The surface this antibody Fv covers on HybG, a bacterial hydrogenase maturation factor, combines a largely hydrophobic patch of strands and loops with a neighbouring acidic loop.

Target sequence: MCIGIPGKVTAVGRDSLQLATADVGGIAVKINISLIDEDDPQALIGQWVLIHVGFAMSLIDEEAALETLAALENMRTVGSAGAEY

Starting Fv: VH: EVQLLESGGGLVQPGGSLRLSCAASGFTFDFDFASWVRQAPGKGLEWVSSILWDGSHTYYADSVKGRFTISRDNSKNTLYLQMNSLRAEDTAVYYCARVYLGRSPKYSGLIVWGQGTTVTVSS VL: QAVLTQPASLSASPGASASLTCTLRSGLRVRFEAIYWYQQKPGSPPQYLLRYGSDSSKQQGSGVPSRFSGSKDASANAGILLISGLQSEDEADYYCMILHFFQFVFGGGTKLTVL

This is the structural model for those sequences.
């Protein structure tokens, strides 16, 4: 099962570029949104996405994002580094 | 134009092994991921495995984990599926596919499919 | 819960239209997914029909008649394949698919019967 890192989209490019910016744990990260099919990328601002290998994989709601972040923290606390990002 | 051609299918006994190949001809994508998809007789389409452009990440359906290994040789533009510990339920037509992920919106999400190769696992 | 849900069968008359649905599970929003559609006739491999993201982000498969089209119903969280002017050769299985975490996620397929 693949697990993405949740991030909150804070900015998108001004044209149809595939790049956006997400807040991941307080850090701004460039992400590719080419797999999110959206003709108005501005609608993504404020939304949560799962990020994997620099790509936004899907949208998720805030509750799911927070649950995923908690699960990732538990994996690090138990000493697991096996989550795929 | 890009064409994909699978090979390596055949008849094999349960517990046996086969190696499938998928050769691409034409241009190569800047970024792509490649996949194997299968269809058992009378059944729907089932994703089997995927591999990223540089081989850094591989993904497997639960039904094949531990038995199948996907790999790619970018110098030969070829995708492989090593199938071990084969079972009757692995009998299917196996298709390869490559998905374009480049930054051009016109081509993003373009998928090229092979014609399929048949694997029969008979006890 | 299946990721993509399609009705198992659908019947329609020649010359009519058929509307085939592909419903995404909760947690996925059809607005943000490109929906790929495939046709498969008995004894043949599946054939790509079209991809639909939006009217400005869609692709028709090579040689696929314009009477095949895609759309979305956001309120139902579903992609839709519309086949107008049904012909007897449209009798087939139809699969929807999305790309998810670099995986091909298929629906179970709909058997379309043209009576």
């Amino acid at each position: 099962m693949c697990i993405g890192i949740p991030g909150k989209v804070t900015a998108v490019g001004r044209d149809s570029l595939q790049l956006a910016t997400a807040d991941v744990g307080g850090i701004a990260v460039k992400i590719n949104i080419s797999l999110i099919d959206e003709d108005d990328p501005q609608a993504l601002i404020g939304q949560w996405v799962l990020i994997h290998v620099g790509f936004a994989m899907s949208l998720i709601d805030e509750e799911a994002a927070l649950e995923t972040l908690a699960a990732l923290e538990n994996m690090r606390t138990v000493g697991s580094a096996g989550a795929e990002y | 134009e890009v064409q994909l051609l699978e090979s390596g299918g055949g008849l094999v006994q349960p517990g046996g092994s086969l190696r499938l190949s998928c050769a691409a001809s034409g241009f190569t994508f800047d970024f792509d991921f490649a996949s194997w998809v299968r269809q058992a007789p009378g059944k729907g389409l089932e994703w089997v495995s995927s591999i990223l452009w540089d081989g850094s990440h591989t993904y497997y359906a639960d039904s094949v984990k531990g038995r199948f290994t996907i790999s790619r040789d970018n110098s030969k533009n070829t995708l492989y599926l090593q199938m071990n510990s084969l079972r009757a339920e692995d009998t299917a037509v196996y298709y390869c596919a490559r998905v374009y992920l480049g930054r051009s919106p016109k081509y993003s999400g373009l998928i090229v499919w092979g014609q399929g190769t048949t694997v029969t696992v008979s006890s | 819960q299946a990721v993509l849900t399609q009705p198992a069968s659908l019947s329609a008359s020649p010359g009519a239209s058929a509307s085939l649905t592909c419903t995404l599970r909760s947690g996925l929003r059809v607005r943000f997914e490109a929906i790929y559609w495939y046709q498969q006739k008995p004894g043949s491999p599946p054939q790509y029909l079209l991809r639909y993201g939006s009217d400005s982000s869609k692709q028709q498969g090579s040689g696929v008649p314009s009477r095949f089209s895609g759309s979305k119903d956001a309120s139902a969280n579903a992609g839709i394949l519309l086949i107008s002017g049904l012909q007897s050769e449209d009798e087939a299985d139809y699969y929807c698919m999305i790309l998810h975490f670099f995986q091909f996620v298929f629906g179970g397929g709909t058997k379309l019967t043209v009576l």

Binder residues carry H: or L: for the heavy or light chain and are numbered sequentially along each, not by an antibody scheme. Target residues have no prefix. At the start, the heavy-chain loops and CDR-L3 cover the patch around H52, V53 and F55, while CDR-L1 and CDR-L2 face the acidic D37, E38 and D39. All structures and outcomes here are computed predictions, not measurements.

Problem: In CDR-L1, L:F32 rests against I36, E38, L44 and L59 and shares a backbone hydrogen bond with D37. Is L:F32H predicted to be favourable or unfavourable for binding?

Solution: Neither; it looks neutral, so the starting design stays. Histidine keeps the backbone bond and the L59 contact, loses the other packing and adds a hydrogen bond to the D37 backbone. The polar gain may offset the hydrophobic loss.

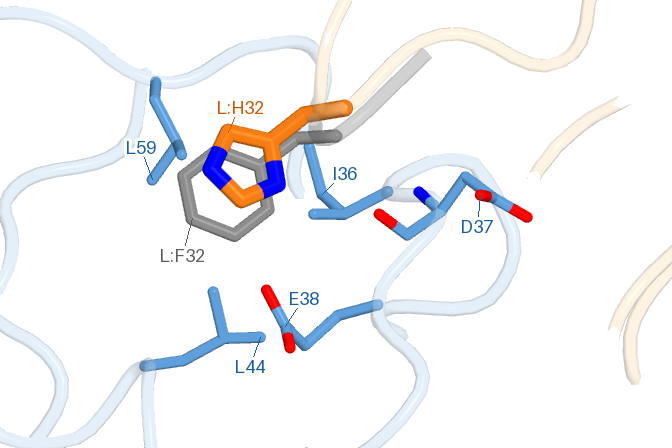
L:F32H beside I36, D37, E38, L44 and L59, with the old side chain gray, the new one orange and target residues blue. The close-ups each come from a single predicted structure, whose polar contacts are dashed; the description keeps to bonds found in a majority of the models.

Problem: In the same loop, the small L:A34 touches only D37. Is modelled binding worse or better with L:A34Y?

Solution: Better, and this mutant becomes the best design so far. Tyrosine lies against I36 and D37 and hydrogen-bonds to the D37 backbone. The pose shifts: H:L101 and H:S108 gain hydrogen bonds to S34, while L:R31 loses its salt bridge to E38 and L:F32 its bond to D37. Fuller contact with this target loop probably outweighs the losses.

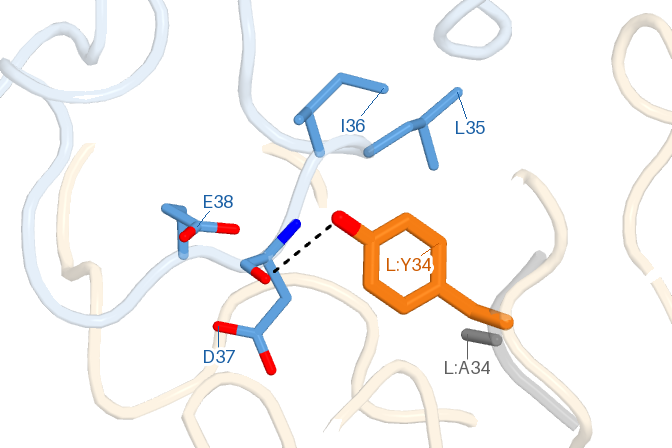
L:A34Y near L35, I36, D37 and E38, with the old binder laid onto the new pose.

Problem: L:S57 in CDR-L2 now sits against D37. How would you characterise the predicted outcome of L:S57Y?

Solution: Impaired binding, so serine stays. Tyrosine meets E38 instead. Although H:P105 gains contact with Q18, H:L101 lets go of S34 and L:R51 of D37. The large ring may fit only by unsettling other contacts.

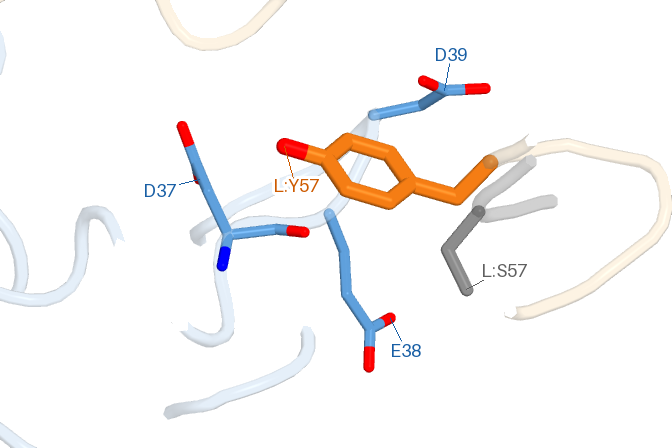
L:S57Y with target residues D37, E38 and D39.

Problem: L:Y34 contacts I36 and D37 and bonds to the D37 backbone. Should we expect L:Y34R to be favourable or unfavourable for binding?

Solution: Favourable in the prediction, and the swap is carried forward. Arginine lies along D37, forms a salt bridge with it and hydrogen-bonds to the backbone of S34 and I36. L:S57 also bonds to D37, though H:L101 loses S34. A flexible cation plausibly suits this acidic loop, but charge need not be the reason for the gain, since shedding the ring may also help.

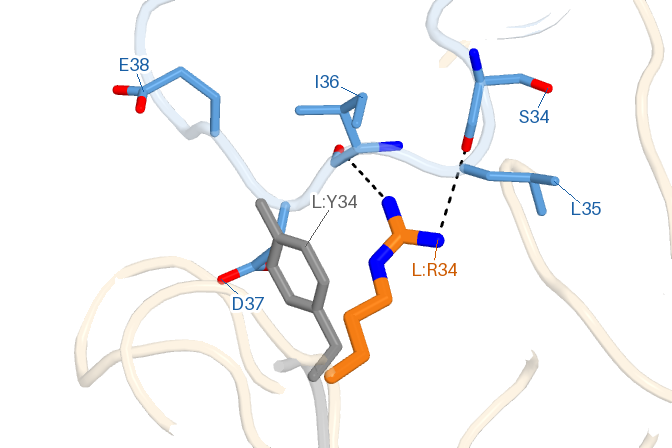
L:Y34R alongside the target stretch from S34 to E38.

Problem: L:S57 now hydrogen-bonds to D37. Is computed binding worse or better with L:S57H?

Solution: Neither; it is about unchanged, and serine is retained. Histidine spreads over D37, E38 and D39 and bonds to the backbone of the last two, apparently an even trade. A ring can therefore be tolerated here, although tyrosine was tried with a different residue at L:34.

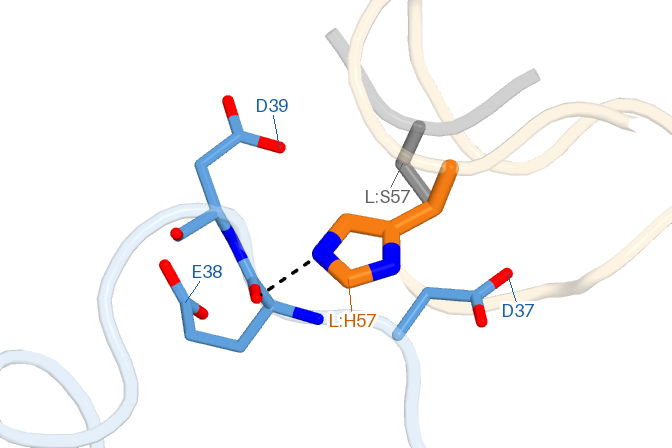
L:S57H next to D37, E38 and D39.

Problem: In the current pose, L:F32 leans on L59, I60 and D61. What binding outcome would you predict for L:F32G?

Solution: Improved binding is predicted, making this the best design so far. Glycine restores the backbone hydrogen bond with D37. L:R29 gains a hydrogen bond to Q47, plus packing and a backbone bond with L59, while L:R34 loses its bond to I36. Removing the side chain probably lets CDR-L1 settle more closely against the target.

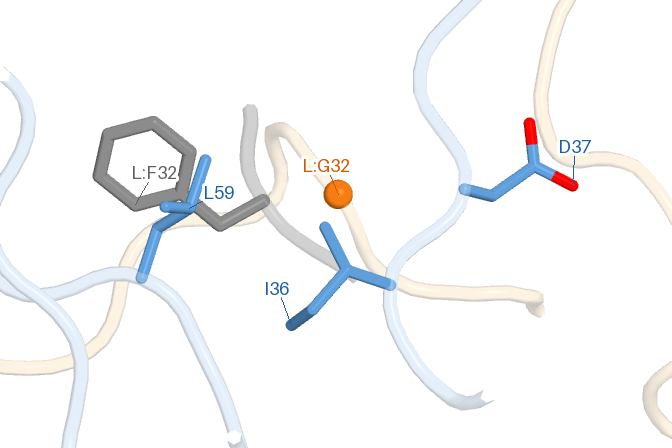
L:F32G near I36, D37 and L59, with the old binder superimposed on the new pose.

Problem: H:R103 in CDR-H3 rests on L17, a target loop residue. Is H:R103Y favourable or unfavourable for modelled binding?

Solution: Neither; it appears neutral, and arginine stays. Tyrosine reaches both L17 and L19, but L:R29 loses its backbone bond with L59 and its contact with D61. These changes may cancel.

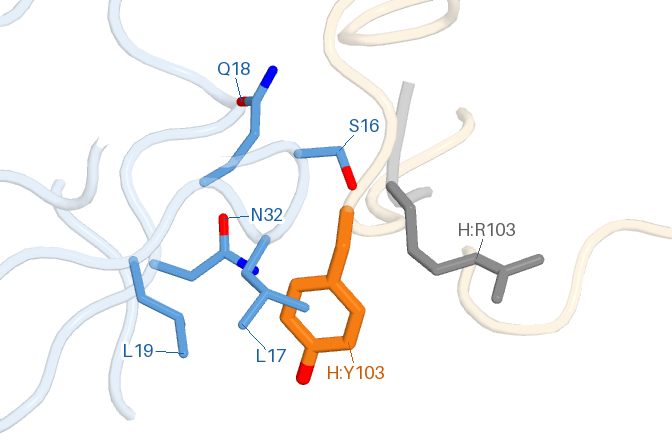
H:R103Y among S16, L17, Q18, L19 and N32.

Problem: L:R34 contacts D37, forms a salt bridge with it and bonds to the S34 backbone. Is predicted binding worse or better with L:R34I?

Solution: Neither; it is much the same, so arginine remains. Isoleucine keeps only the packing against D37, while L:S54 picks up hydrogen bonds to that aspartate. The salt bridge thus seems dispensable, perhaps because another residue can supply D37 with a polar partner.

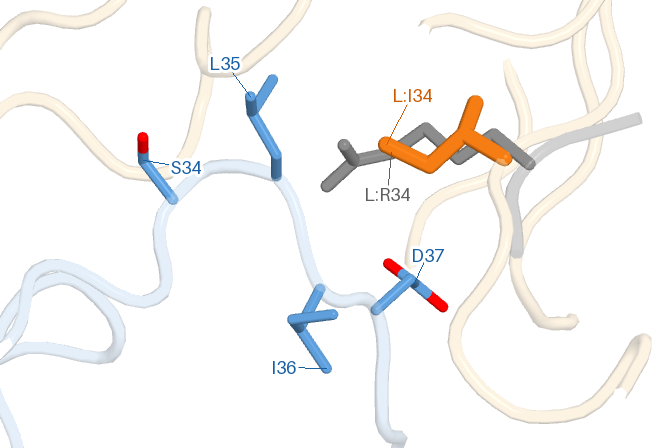
L:R34I with S34, L35, I36 and D37.

Problem: L:G32 meets D37 through a backbone-to-backbone hydrogen bond. How would you characterise the computed outcome of L:G32L?

Solution: Severely impaired binding, and glycine is kept. Leucine lies against L59 and I60, the bond to D37 disappears and the pose shifts. L:R29 loses its bonds to Q47 and L59, and new ones from L:R34 and L:S56 evidently do not compensate. Like phenylalanine, leucine probably keeps the loop from seating as it does with glycine.

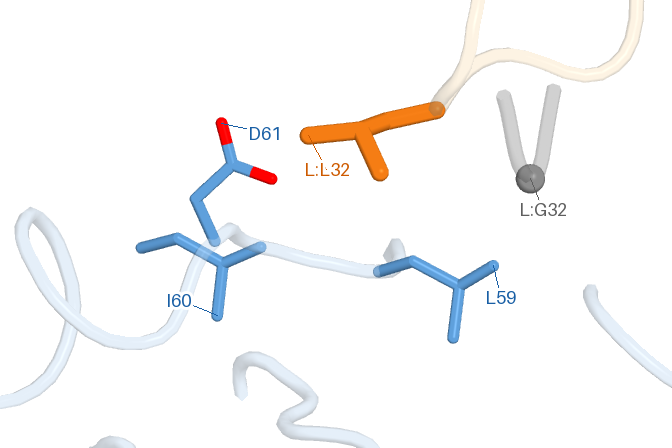
L:G32L near L59, I60 and D61, with the old binder overlaid on the new pose.

Problem: L:L28 in CDR-L1 only grazes L50, S58, L59 and I60. Is L:L28W expected to be favourable or unfavourable for binding?

Solution: Neither; it looks neutral and is not adopted. Tryptophan finds no lasting contact with the target, and L:R29 loses its L59 backbone bond and D61 contact. This side chain likely contributes little in either form.

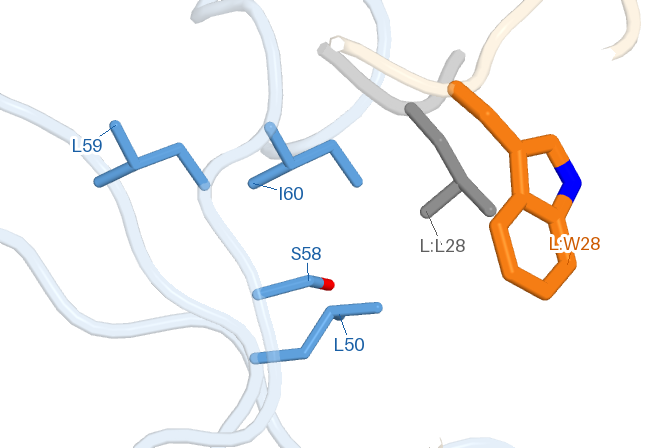
L:L28W shown with L50, S58, L59 and I60.

Problem: H:Y59 in CDR-H2 sits against C2 and the strand residue H52, hydrogen-bonding to the latter. Is modelled binding worse or better with H:Y59D?

Solution: Neither; it is essentially unchanged, and tyrosine stays. Aspartate merely brushes C2, but L:E33 and L:H100 gain hydrogen bonds to S58, which may make up for the lost contacts.

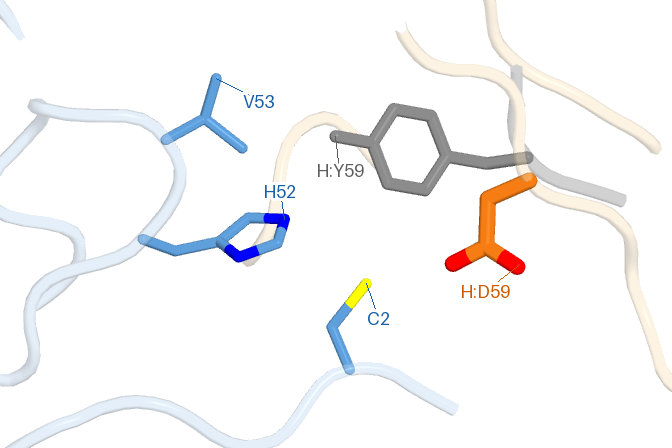
H:Y59D with target residues C2, H52 and V53.

Problem: L:R31 in CDR-L1 forms a salt bridge with E38, hydrogen-bonds to Q47 and the A43 backbone, and lies against Q47 and L59. What is the predicted binding outcome of L:R31L?

Solution: Impaired binding, so the mutant is set aside. Leucine makes only glancing contact with D37 and L59. It is shorter and its side chain has neither charge nor hydrogen-bond donors, which probably explains why it cannot replace arginine.

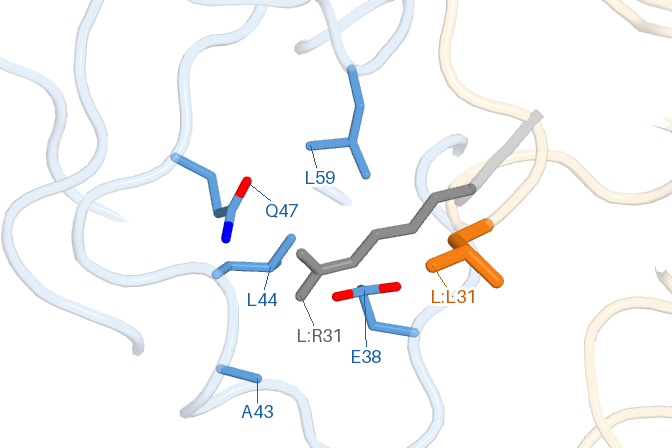
L:R31L amid E38, A43, L44, Q47 and L59.

Problem: Back in CDR-H3, H:R103 still contacts L17. Is H:R103A favourable or unfavourable for computed binding?

Solution: Neither; it seems neutral, and the best design so far stands. Alanine gives up L17 and hydrogen-bonds to Q18 through its own backbone. With arginine, tyrosine and alanine faring alike, the side chain appears to matter little.

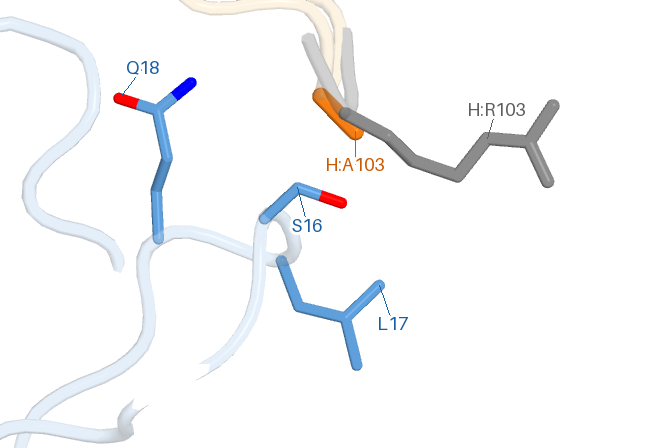
H:R103A beside S16, L17 and Q18.

Problem: H:Y59 retains its packing with C2 and H52 and its hydrogen bond to H52. Is predicted binding worse or better with H:Y59F?

Solution: Far worse, so tyrosine is kept. Lacking the hydroxyl, phenylalanine scarcely reaches H52. H:P105 also loses Q18, and L:R31 loses its A43 bond and Q47 packing. The missing H52 bond cannot be the whole reason, since aspartate loses it without penalty. Polarity or the distant changes may matter, but the local contacts do not explain so large a drop.

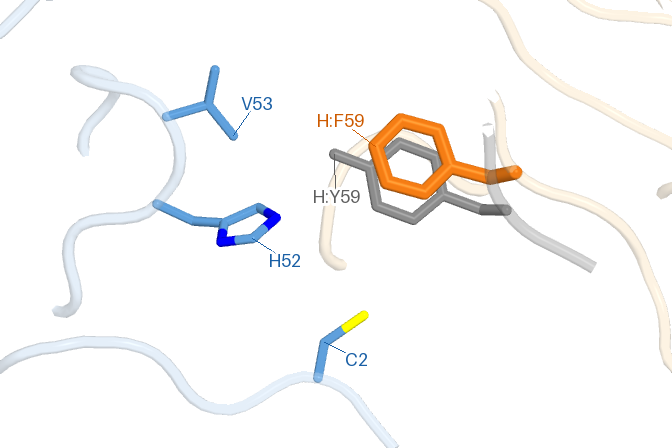
H:Y59F near C2, H52 and V53.

Problem: H:P105 in CDR-H3 rests against Q18. How would you characterise the modelled outcome of H:P105H?

Solution: Roughly unchanged binding, and proline stays. Histidine only skims Q18, I36, D37 and E38, suggesting that close packing at this position adds little.

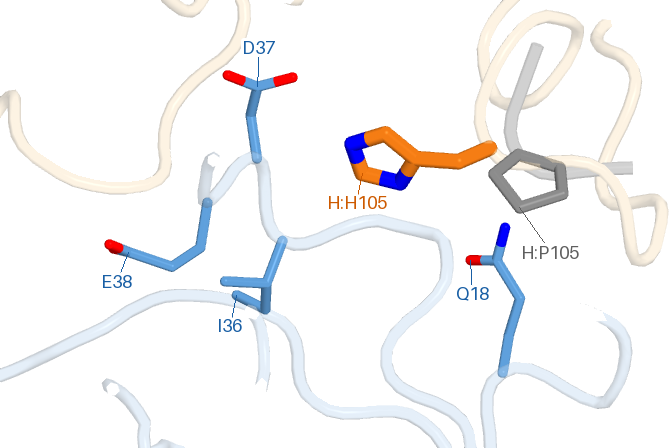
H:P105H with Q18, I36, D37 and E38.

The best design overall in this series is L:F32G/L:A34R. It is predicted to bind far better than the start, with moderate confidence in the modelled interface.

Its sequence: VH: EVQLLESGGGLVQPGGSLRLSCAASGFTFDFDFASWVRQAPGKGLEWVSSILWDGSHTYYADSVKGRFTISRDNSKNTLYLQMNSLRAEDTAVYYCARVYLGRSPKYSGLIVWGQGTTVTVSS VL: QAVLTQPASLSASPGASASLTCTLRSGLRVRGERIYWYQQKPGSPPQYLLRYGSDSSKQQGSGVPSRFSGSKDASANAGILLISGLQSEDEADYYCMILHFFQFVFGGGTKLTVL

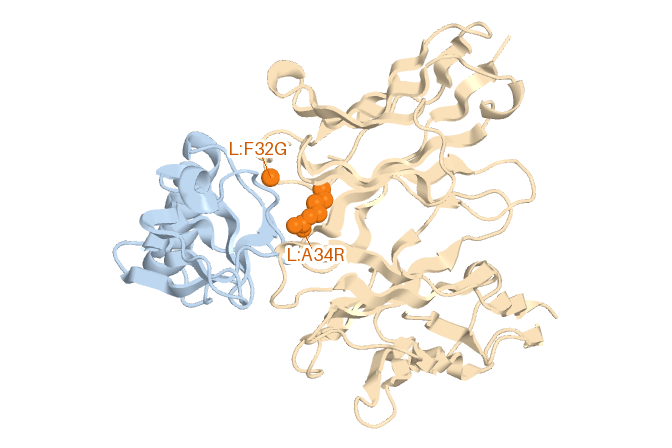
The whole final complex, with the target pale blue, the binder pale orange and the side chains that differ from the start as orange spheres.

What, then, does HybG want from a binder? Around the acidic loop, the predictions favour glycine at L:32, whose backbone meets D37, and arginine at L:31, which reaches E38, A43 and Q47. At L:34 they favour arginine over tyrosine or alanine, with isoleucine doing about as well. Serines at L:54, L:56 and L:57 supply hydrogen bonds to D39 and D37, and histidine is tolerated at L:57.

On the hydrophobic patch, the modelled interface rests on H:F31, H:W53, H:H57, H:L101, L:F101 and L:F102, although no swap tests these mostly aromatic residues. Beside them, H:59 accepts tyrosine or aspartate, while H:103, H:105 and L:28 look indifferent to the swaps tried. The predictions argue against tyrosine at L:57 and leucine at L:31, and most strongly against leucine at L:32 and phenylalanine at H:59.